# An antibody Fv against an AbrB/MazE/SpoVT family protein

The target was an AbrB/MazE/SpoVT family DNA-binding domain-containing protein from the TACK group.

Target sequence: MAKLLSKYRIELEKTGLTQLDVYRYPDHDEVRVKTPEGDVVLVKLPSHREAMSIEEFKEYVLKEVKSIKEPKKKKEK

Starting Fv, numbered sequentially along each chain: VH: EVQLVESGGGLVQPGGSLRLSCATSGYTFPILSQHWMRQAPGKGLEWVAGIYSYSGTISYADSVKGRFTISVDKSKNTLYLQMNSLRAEDTAVYYCARREFYRSGGRFIFRVVWGQGTLVTVSS VL: DIQMTQSPSSLSASVGDRVTITCRASQDIYKHLNWYQQKPGKAPKLLIYYASKLQSGVPSRFSGSGSGTDYTLTISSLQPEDFATYYCQQYYSSPWTFGAGTKVEIK

Backbone model:
């Protein structure tokens, strides 16, 4: 398990992200990543990483990072 | 309900080319990856190619590398397979498939959606 | 490449029987295994994902188990509509590969 999850980190980091932390809960993982631009993003996974393929894990993290970096702008109300 | 509809199949001579399309109708969830599968008449399933939505990673089965090209037109929500230098062993029903998931009410919802298939026959 | 060895290639069983189909991977796939059902002239239908998770809308008589290299699909009480060919498929790494299929025939 630990050897497999190290592959998840290694492959994620090939996308240019840095994996800072993983928080493991009973039913899912949360992964804190740093972007090349220096932003820190907490990605809440729908499951543990190993329930996804490595490719799906990378896709999910990239999707979440993109959605946070491209949110609707805050409006002053 | 989402439906995937393949088109572009037909009869072609060896060495020829075809372009398959996979159009989406209905509501869709975030797509992580899209794939082409094929099934030769009376045979089992074979994965042909895949494209990942966010990384842009593309991969091919060895049997088709250098001859087939997978691509997506996001504006038309359409997946393509350009097939060149076709051989008799490429004869099959070609299916498109996609992996979708989303979180609803704290639950992980995973599914694989398949099209109905389009027949490619490579014969003299 | 990861090869998937599926057995048996075919079987005949009666309505109500317990049916077991096995799939062996050439290396550990860490439960990254799907089971599909395919009826003649139709696209495959996903039954089980992540080795044991039942897809929405699939009857509870279908179940999956296994880890490492050895995986099993079980139909607890075979029904007439379960006449089909069943495929396992690994999605641990590219290229994705399928078992050769198991044709289930109703006596």
């Amino acid at each position: 398990m630990a050897k497999l999850l190290s592959k998840y980190r290694i492959e994620l980091e090939k996308t240019g992200l840095t994996q800072l932390d993983v928080y493991r809960y009973p039913d899912h993982d949360e992964v804190r990543v740093k972007t090349p631009e220096g932003d820190v993003v907490l990605v809440k996974l729908p499951s543990h990483r190993e329930a996804m393929s490595i490719e799906e894990f990378k896709e999910y993290v990239l999707k979440e990072v993109k959605s946070i970096k491209e949110p609707k702008k805050k409006k002053e109300k | 309900e989402v439906q995937l509809v393949e088109s572009g199949g037909g009869l072609v001579q060896p060495g020829g080319s075809l372009r398959l399309s996979c159009a989406t109708s209905g509501y869709t969830f975030p797509i992580l990856s899209q794939h082409w599968m094929r099934q030769a008449p009376g045979k089992g399933l074979e994965w042909v190619a895949g494209i990942y939505s966010y990384s842009g990673t593309i991969s091919y089965a060895d049997s088709v590398k250098g001859r087939f090209t997978i691509s997506v037109d996001k504006s038309k929500n359409t997946l393509y397979l350009q097939m060149n230098s076709l051989r008799a062993e490429d004869t099959a029903v070609y299916y498109c498939a996609r992996r979708e998931f989303y979180r609803s009410g704290g639950r992980f919802i995973f599914r694989v959606v398949w099209g109905q298939g389009t027949l490619v026959t490579v014969s003299s | 490449d990861i090869q998937m060895t599926q057995s048996p290639s075919s079987l005949s069983a009666s309505v109500g029987d317990r049916v077991t189909i096995t799939c062996r991977a050439s290396q550990d796939i860490y439960k990254h295994l799907n089971w599909y059902q395919q009826k003649p002239g139709k696209a495959p239908k996903l039954l089980i994902y992540y080795a044991s998770k039942l897809q929405s809308g699939v009857p509870s008589r279908f179940s999956g188990s296994g880890s490492g290299t050895d995986y099993t699909l079980t139909i607890s009480s075979l029904q007439p509509e379960d006449f089909a060919t069943y495929y396992c498929q690994q999605y641990y790494s590219s290229p994705w590969t399928f078992g050769a299929g198991t044709k289930v025939e109703i006596k």

All structures and binding changes described here were computed by a prediction model, not measured.

## Heavy and light chain loops

The first mutant carried heavy Y52R, replacing a CDR-H2 tyrosine that lay against target E55 and E59. The change was expected to lower affinity, and the starting design remained the template. No reliable pose emerged, but a complementary charge apparently could not replace the ring's packing.

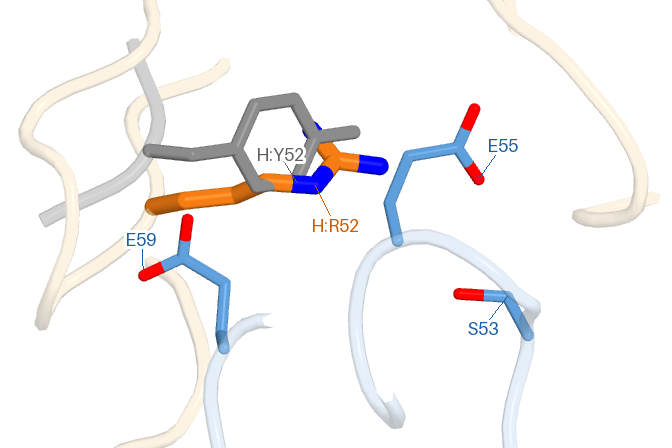
Heavy Y52R near target S53, E55 and E59, with the old side chain gray, the new one orange and target residues blue. Only one of the repeated predictions is pictured each time, with dashes for its possible hydrogen bonds; the text follows the consensus of the predictions, so the two can differ.

Heavy R103A shortened a CDR-H3 arginine that had no lasting contact with the target. It probably left binding about as tight, and the template stood. The arginine seemed dispensable, although the mutant's pose was uncertain.

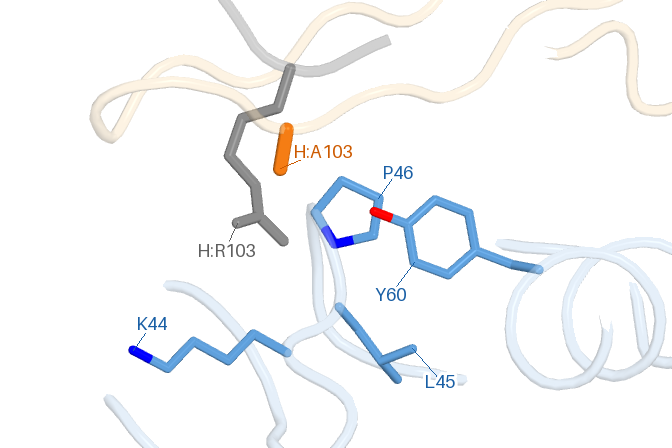
Heavy R103A with target K44, L45, P46 and Y60.

Light Y30F removed the hydroxyl from a CDR-L1 ring resting on target L4. Predicted association was on par with the template, which was retained. Phenylalanine still met L4, suggesting that this nonpolar contact did not need the hydroxyl.

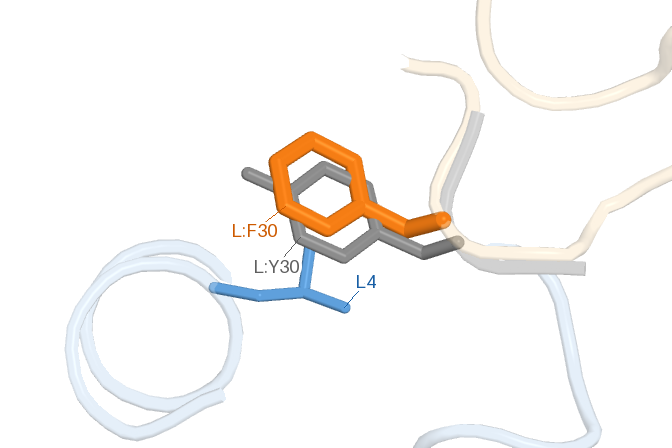
Light Y30F beside target L4.

## CDR-H2 and the target's charged helix

Heavy Y54D replaced a tyrosine that packed against target E59, K63 and K66 and hydrogen-bonded to E59 through its backbone. The binding prediction was essentially unchanged, so the template stayed. The pose shifted, however: D54 had no steady partner, heavy S53 and S55 lost their backbone bonds to E59, and heavy L32 and S33 engaged target E56. The new contacts may have offset the losses.

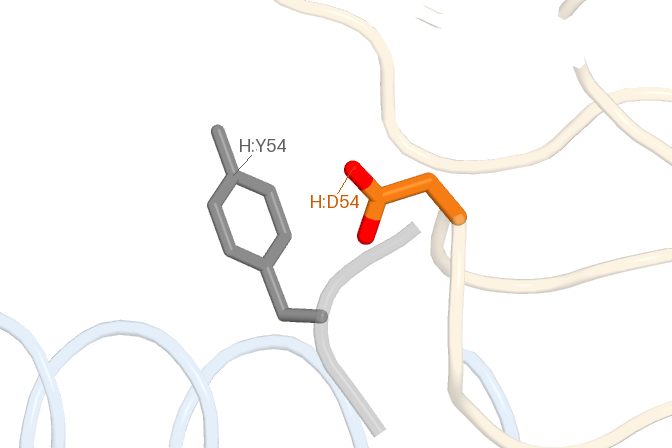
Heavy Y54D, with the old binder laid onto the new pose.

Heavy Y54K put a positive charge in place of the same tyrosine. The model expected binding to fall, and the change was dropped. The pose was too uncertain to interpret, though repulsion from target K63 and K66 was a plausible cause.

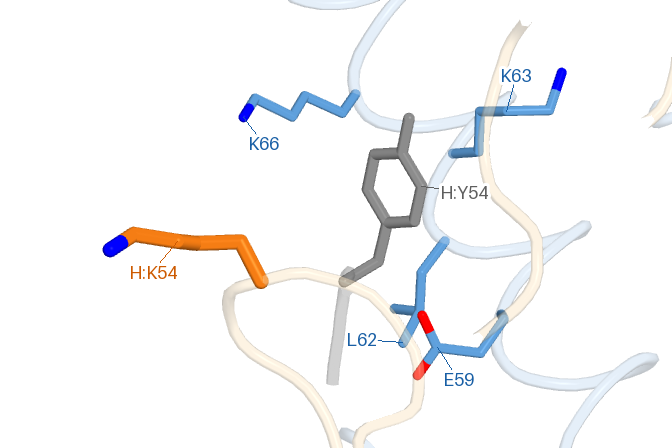
Heavy Y54K laid onto the earlier pose, with target E59, L62, K63 and K66.

Heavy S55D altered a serine that hydrogen-bonded to target E59 through both backbone and side chain. The prediction placed it below the template, without a dependable pose. Most likely, exchanging a hydroxyl donor for a carboxylate set two negative charges against each other.

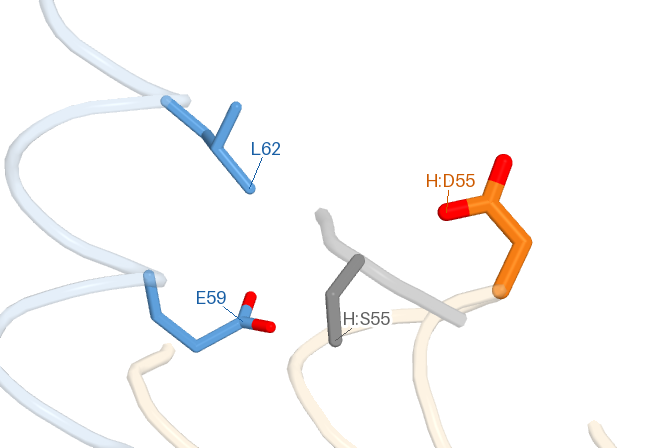
Heavy S55D laid onto the earlier pose, with target E59 and L62.

Heavy Y54E + light S94T changed the tyrosine on target E59, K63 and K66 along with a CDR-L3 serine that had no stable contact. The pair was expected to raise affinity and became the template. E54 kept the backbone bond and the packing on E59 and K63, and formed a salt bridge with K66, while T94 stayed clear of the target. Heavy T57 also gained a hydrogen bond to target E55. Glutamate's charge and reach plausibly suited the lysines, but neither change was tested alone.

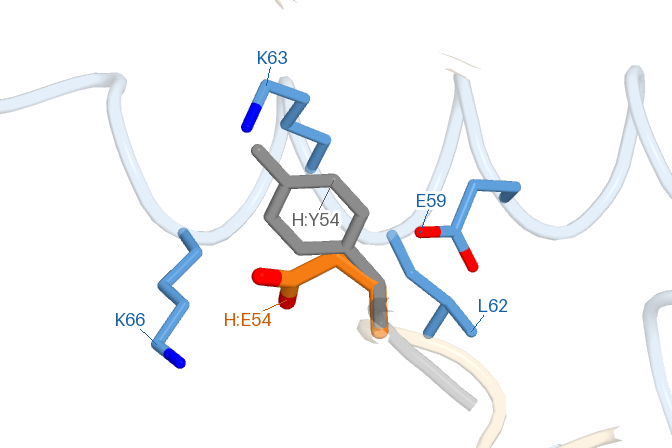
Heavy Y54E among target E59, L62, K63 and K66.

## Around target Y60, E56 and L4

In heavy L32R + F101I + F108L, the first two original residues had leaned on target Y60 and the third on L45 and P46. This mutant probably bound far less tightly and was discarded. It gave no trustworthy pose. Removing two rings and adding a charge may have spoiled a hydrophobic patch, though no single change could be blamed.

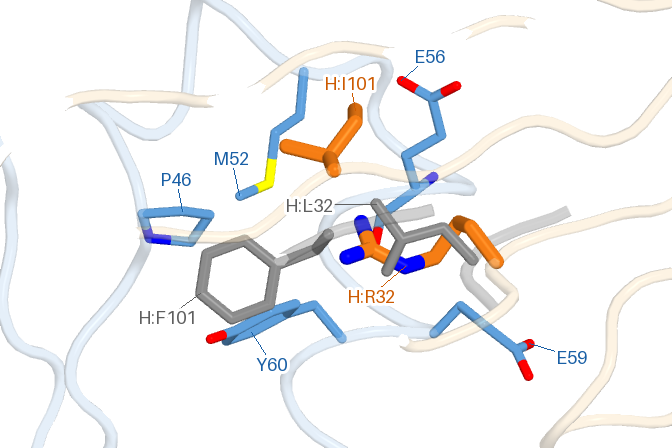
Heavy L32R and F101I with target P46, M52, E56, E59 and Y60.

Heavy S33D + light Y30L + light Y92G replaced a serine grazing target E56, the ring on L4, and a tyrosine brushing L4 and K7. Predicted association was disfavored relative to the template, which stood. D33 sat close to the like-charged E56, L30 scarcely reached L4, and heavy T57 lost its bond to E55. Repulsion and thinner packing could both have contributed.

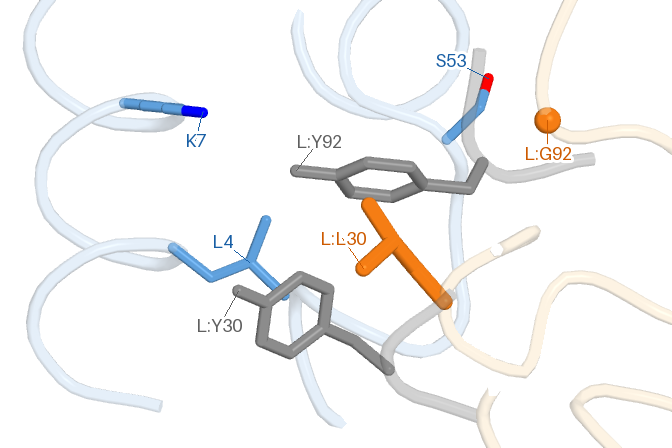
Light Y30L and Y92G with target L4, K7 and S53.

Heavy S53P + heavy V112T + light Y92D changed a serine whose backbone bonded to target E59, a CDR-H3 valine with no steady contact, and the tyrosine brushing L4 and K7. Predicted binding improved, and all three were carried forward. Proline, lacking an amide hydrogen, gave up the E59 bond, and neither T112 nor D92 held a contact. Elsewhere, heavy S55 gained a hydrogen bond to target E55 and heavy F110 met Y60. The benefit may have been indirect, perhaps through loop shape, and could not be assigned to one change.

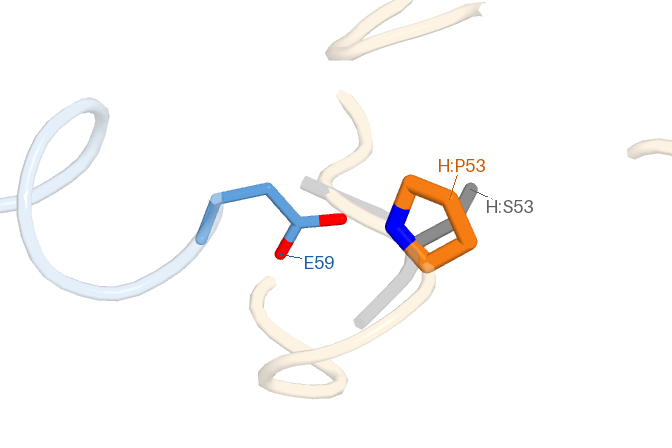
Heavy S53P beside target E59.

## Aromatic and charged contacts across the site

Heavy Y52H + E54R + F101L replaced the ring on target E55 and E59, the glutamate now bridging K63 and K66, and the ring on Y60 and K63. The model expected binding to fall steeply, so the template stayed. H52 kept similar contacts, R54 paired with E59 instead of the lysines, and L101 touched P46 and Y60. Heavy I31 lost its backbone bond to K63, and heavy F110 left Y60. A positive charge beside the lysines was again a suspect, but so were the smaller side chains.

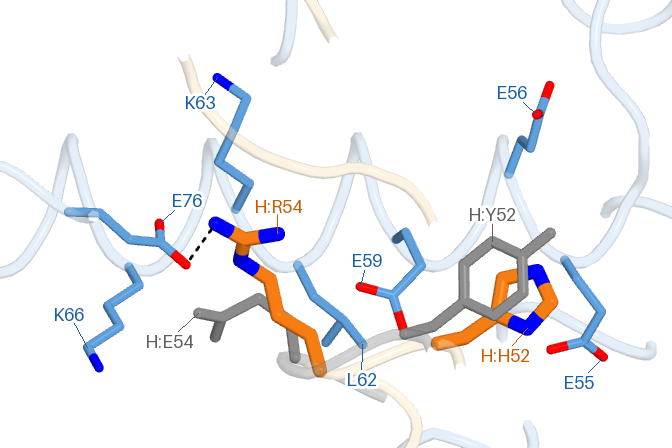
Heavy E54R and Y52H with target E55, E56, E59, L62, K63 and K66.

Heavy I31W + heavy R107A + light H32W altered three sites of polar contact: I31's backbone bond to target K63, R107's salt bridge with D27, and H32's hydrogen bonds to Y8 and the E50 backbone. The prediction put this mutant far below the template. All those interactions disappeared, as did the bond from heavy S55 to target E55. Light W32 packed against target L4, Y8, S53 and I54, but the added bulk apparently did not repay the combined losses.

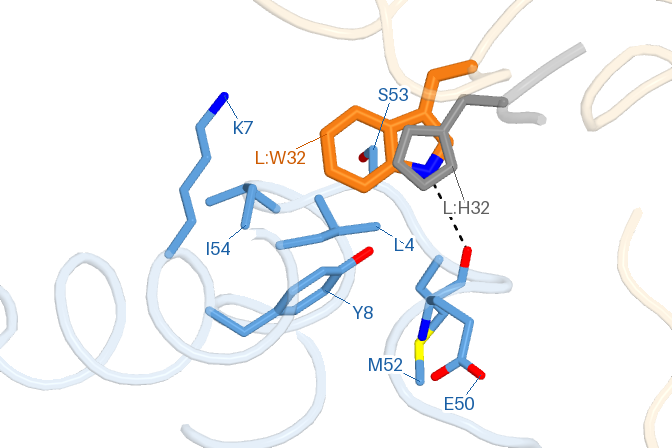
Light H32W with target L4, Y8, E50, M52, S53 and I54.

Heavy F108Y added a hydroxyl to a CDR-H3 ring then lying on target Y60 and E64. It was expected to leave affinity about intact and was not kept. Y108 rested on P46 instead, perhaps trading one packing surface for a comparable one.

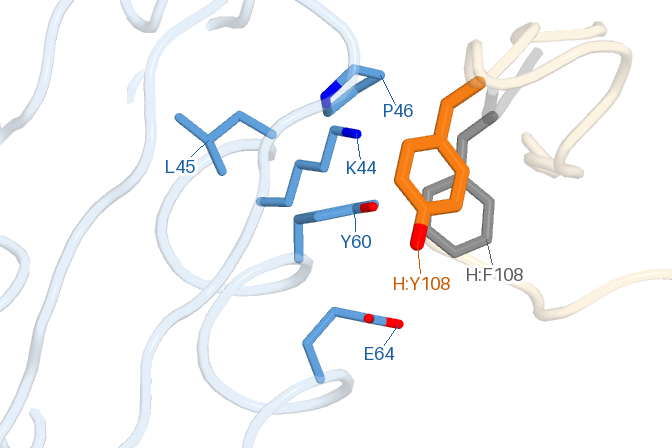
Heavy F108Y with target K44, L45, P46, Y60 and E64.

Heavy Y52D put an acid in place of the ring on target E55 and E59. It probably left the antibody binding much less tightly and was rejected. D52 faced both glutamates, and heavy S55 and T57 lost their hydrogen bonds to E55. Repulsion likely played a part, but since arginine had also fared poorly, the neutral ring itself seemed to matter.

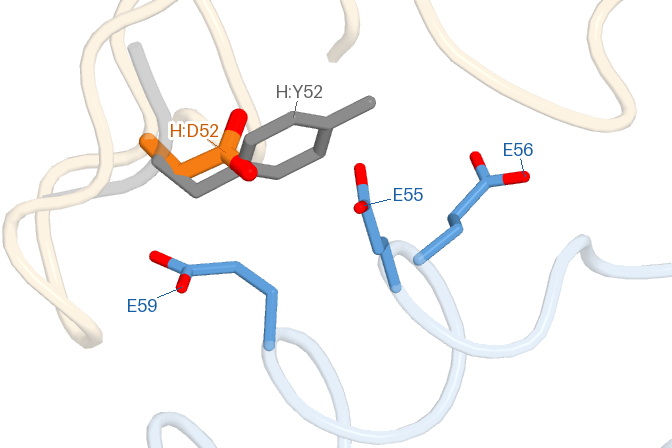
Heavy Y52D with target E55, E56 and E59.

## CDR-H3 and CDR-L3

Heavy F110Y modified a ring that packed against target P46, M52 and Y60. Predicted association was favored over the template, and the mutant took its place. Y110 stayed on P46 and hydrogen-bonded to the backbone of A51, while light H32 gained packing on M52. The hydroxyl had probably found a polar partner at the edge of the hydrophobic patch.

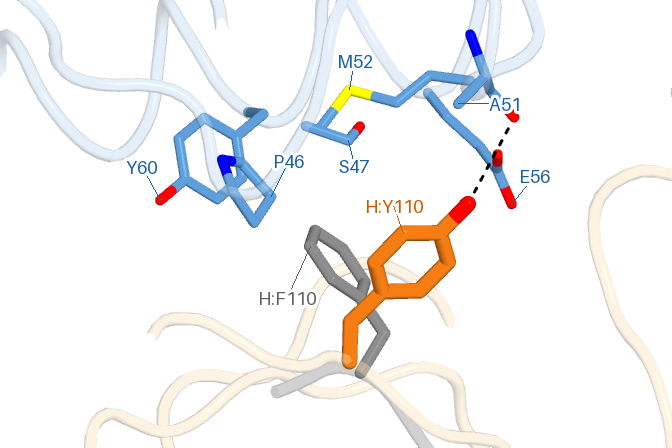
Heavy F110Y with target P46, S47, A51, M52, E56 and Y60.

Heavy F108Y was then tried on this template, where F108 touched target K44 and P46. Predicted binding weakened, so phenylalanine stayed. Y108 retained only P46, and light H32 lost M52. The hydroxyl gained no bond in either background, and its cost seemed to depend on the surrounding residues.

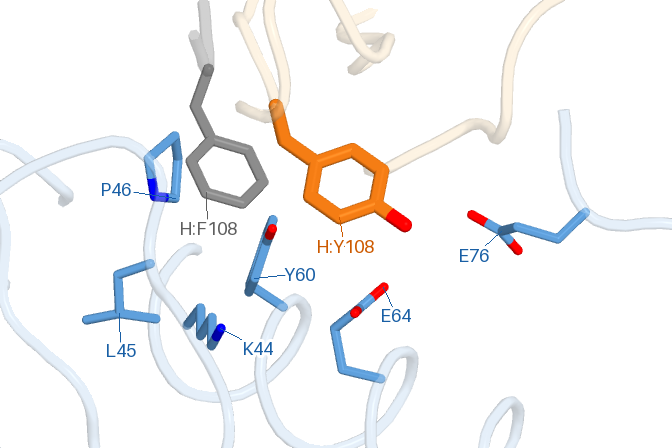
Heavy F108Y with target K44, L45, P46, Y60, E64 and E76.

Light P95K replaced a CDR-L3 proline with no persistent target contact. The model expected binding to rise, and this mutant became the template. K95 made no steady contact either, but neighboring T94 now packed on target E55, and heavy F108 reached H28. Removing the proline may have let the loop resettle, though the contacts offered no direct explanation.

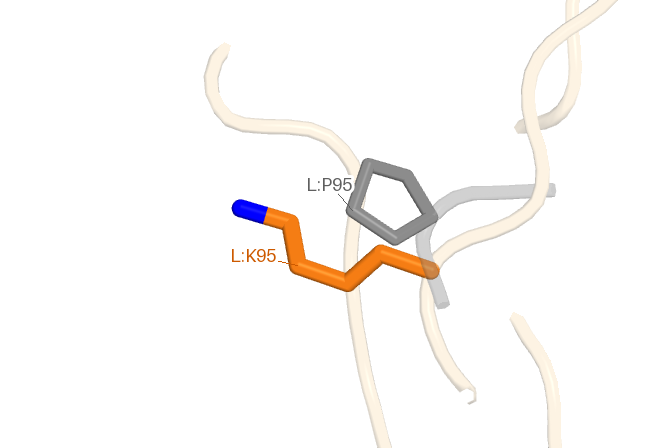
Close-up of light P95K.

## CDR-H2 beside target K63 and K66

Heavy E54F replaced the glutamate that packed on target E59 and K63 and paired with K66. The prediction placed it level with the template, which was retained. F54 kept the backbone bond to E59 and spread across E59, L62, K63 and K66, while heavy I31 lost its bond to K63. Broader packing apparently made up for the salt bridge.

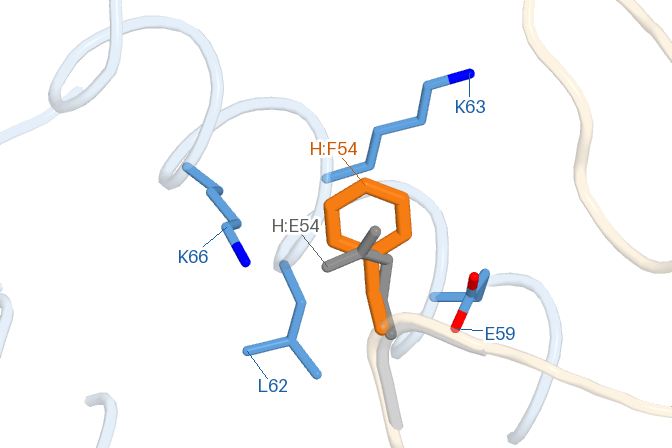
Heavy E54F among target E59, L62, K63 and K66.

## What the target wants from a binder

The best design carried heavy S53P + Y54E + F110Y + V112T and light Y92D + S94T + P95K. It had a confidently modelled interface and was predicted to bind far better than the start.

Final sequence: VH: EVQLVESGGGLVQPGGSLRLSCATSGYTFPILSQHWMRQAPGKGLEWVAGIYPESGTISYADSVKGRFTISVDKSKNTLYLQMNSLRAEDTAVYYCARREFYRSGGRFIYRTVWGQGTLVTVSS VL: DIQMTQSPSSLSASVGDRVTITCRASQDIYKHLNWYQQKPGKAPKLLIYYASKLQSGVPSRFSGSGSGTDYTLTISSLQPEDFATYYCQQYDSTKWTFGAGTKVEIK

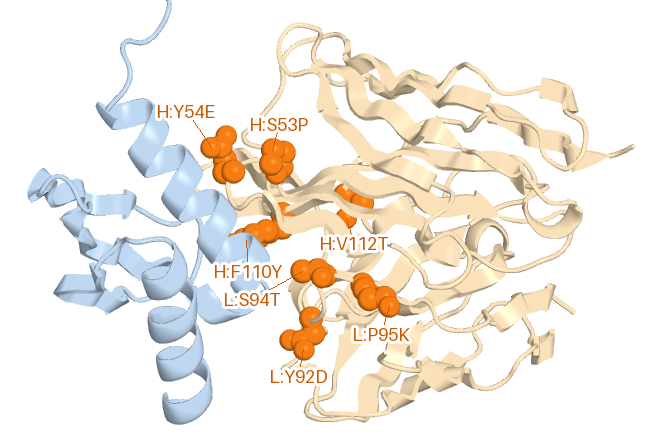
The final complex, with the target pale blue, the binder pale orange and side chains that differ from the start as orange spheres.

Along the target's charged helix, the predictions favored a neutral aromatic at heavy 52 against E55 and E59, with small hydrogen-bond donors at heavy 55 and 57. Heavy 54, whose backbone bonded to E59, accepted either glutamate or an aromatic toward K63 and K66. Heavy R99 paired with E56 throughout the run's starting and final models but was never varied.

Around target P46 and Y60, they favored keeping hydrophobic heavy L32, F101 and F108, although the first two were changed only in groups. Tyrosine was preferred at heavy 110, even though its bond to A51 was not evident in the final model. On the light chain, either tyrosine or phenylalanine at 30 covered target L4, H32 supplied hydrogen bonds to Y8 and the E50 and M52 backbone, and lysine was preferred to proline at 95.

The predictions argued against arginine or aspartate at heavy 52, a positive charge at heavy 54, and an acid at heavy 55. Less certainly, because the changes came in combination, they disfavored an acid at heavy 33, smaller side chains in place of the CDR-H3 rings, and tryptophan at light 32.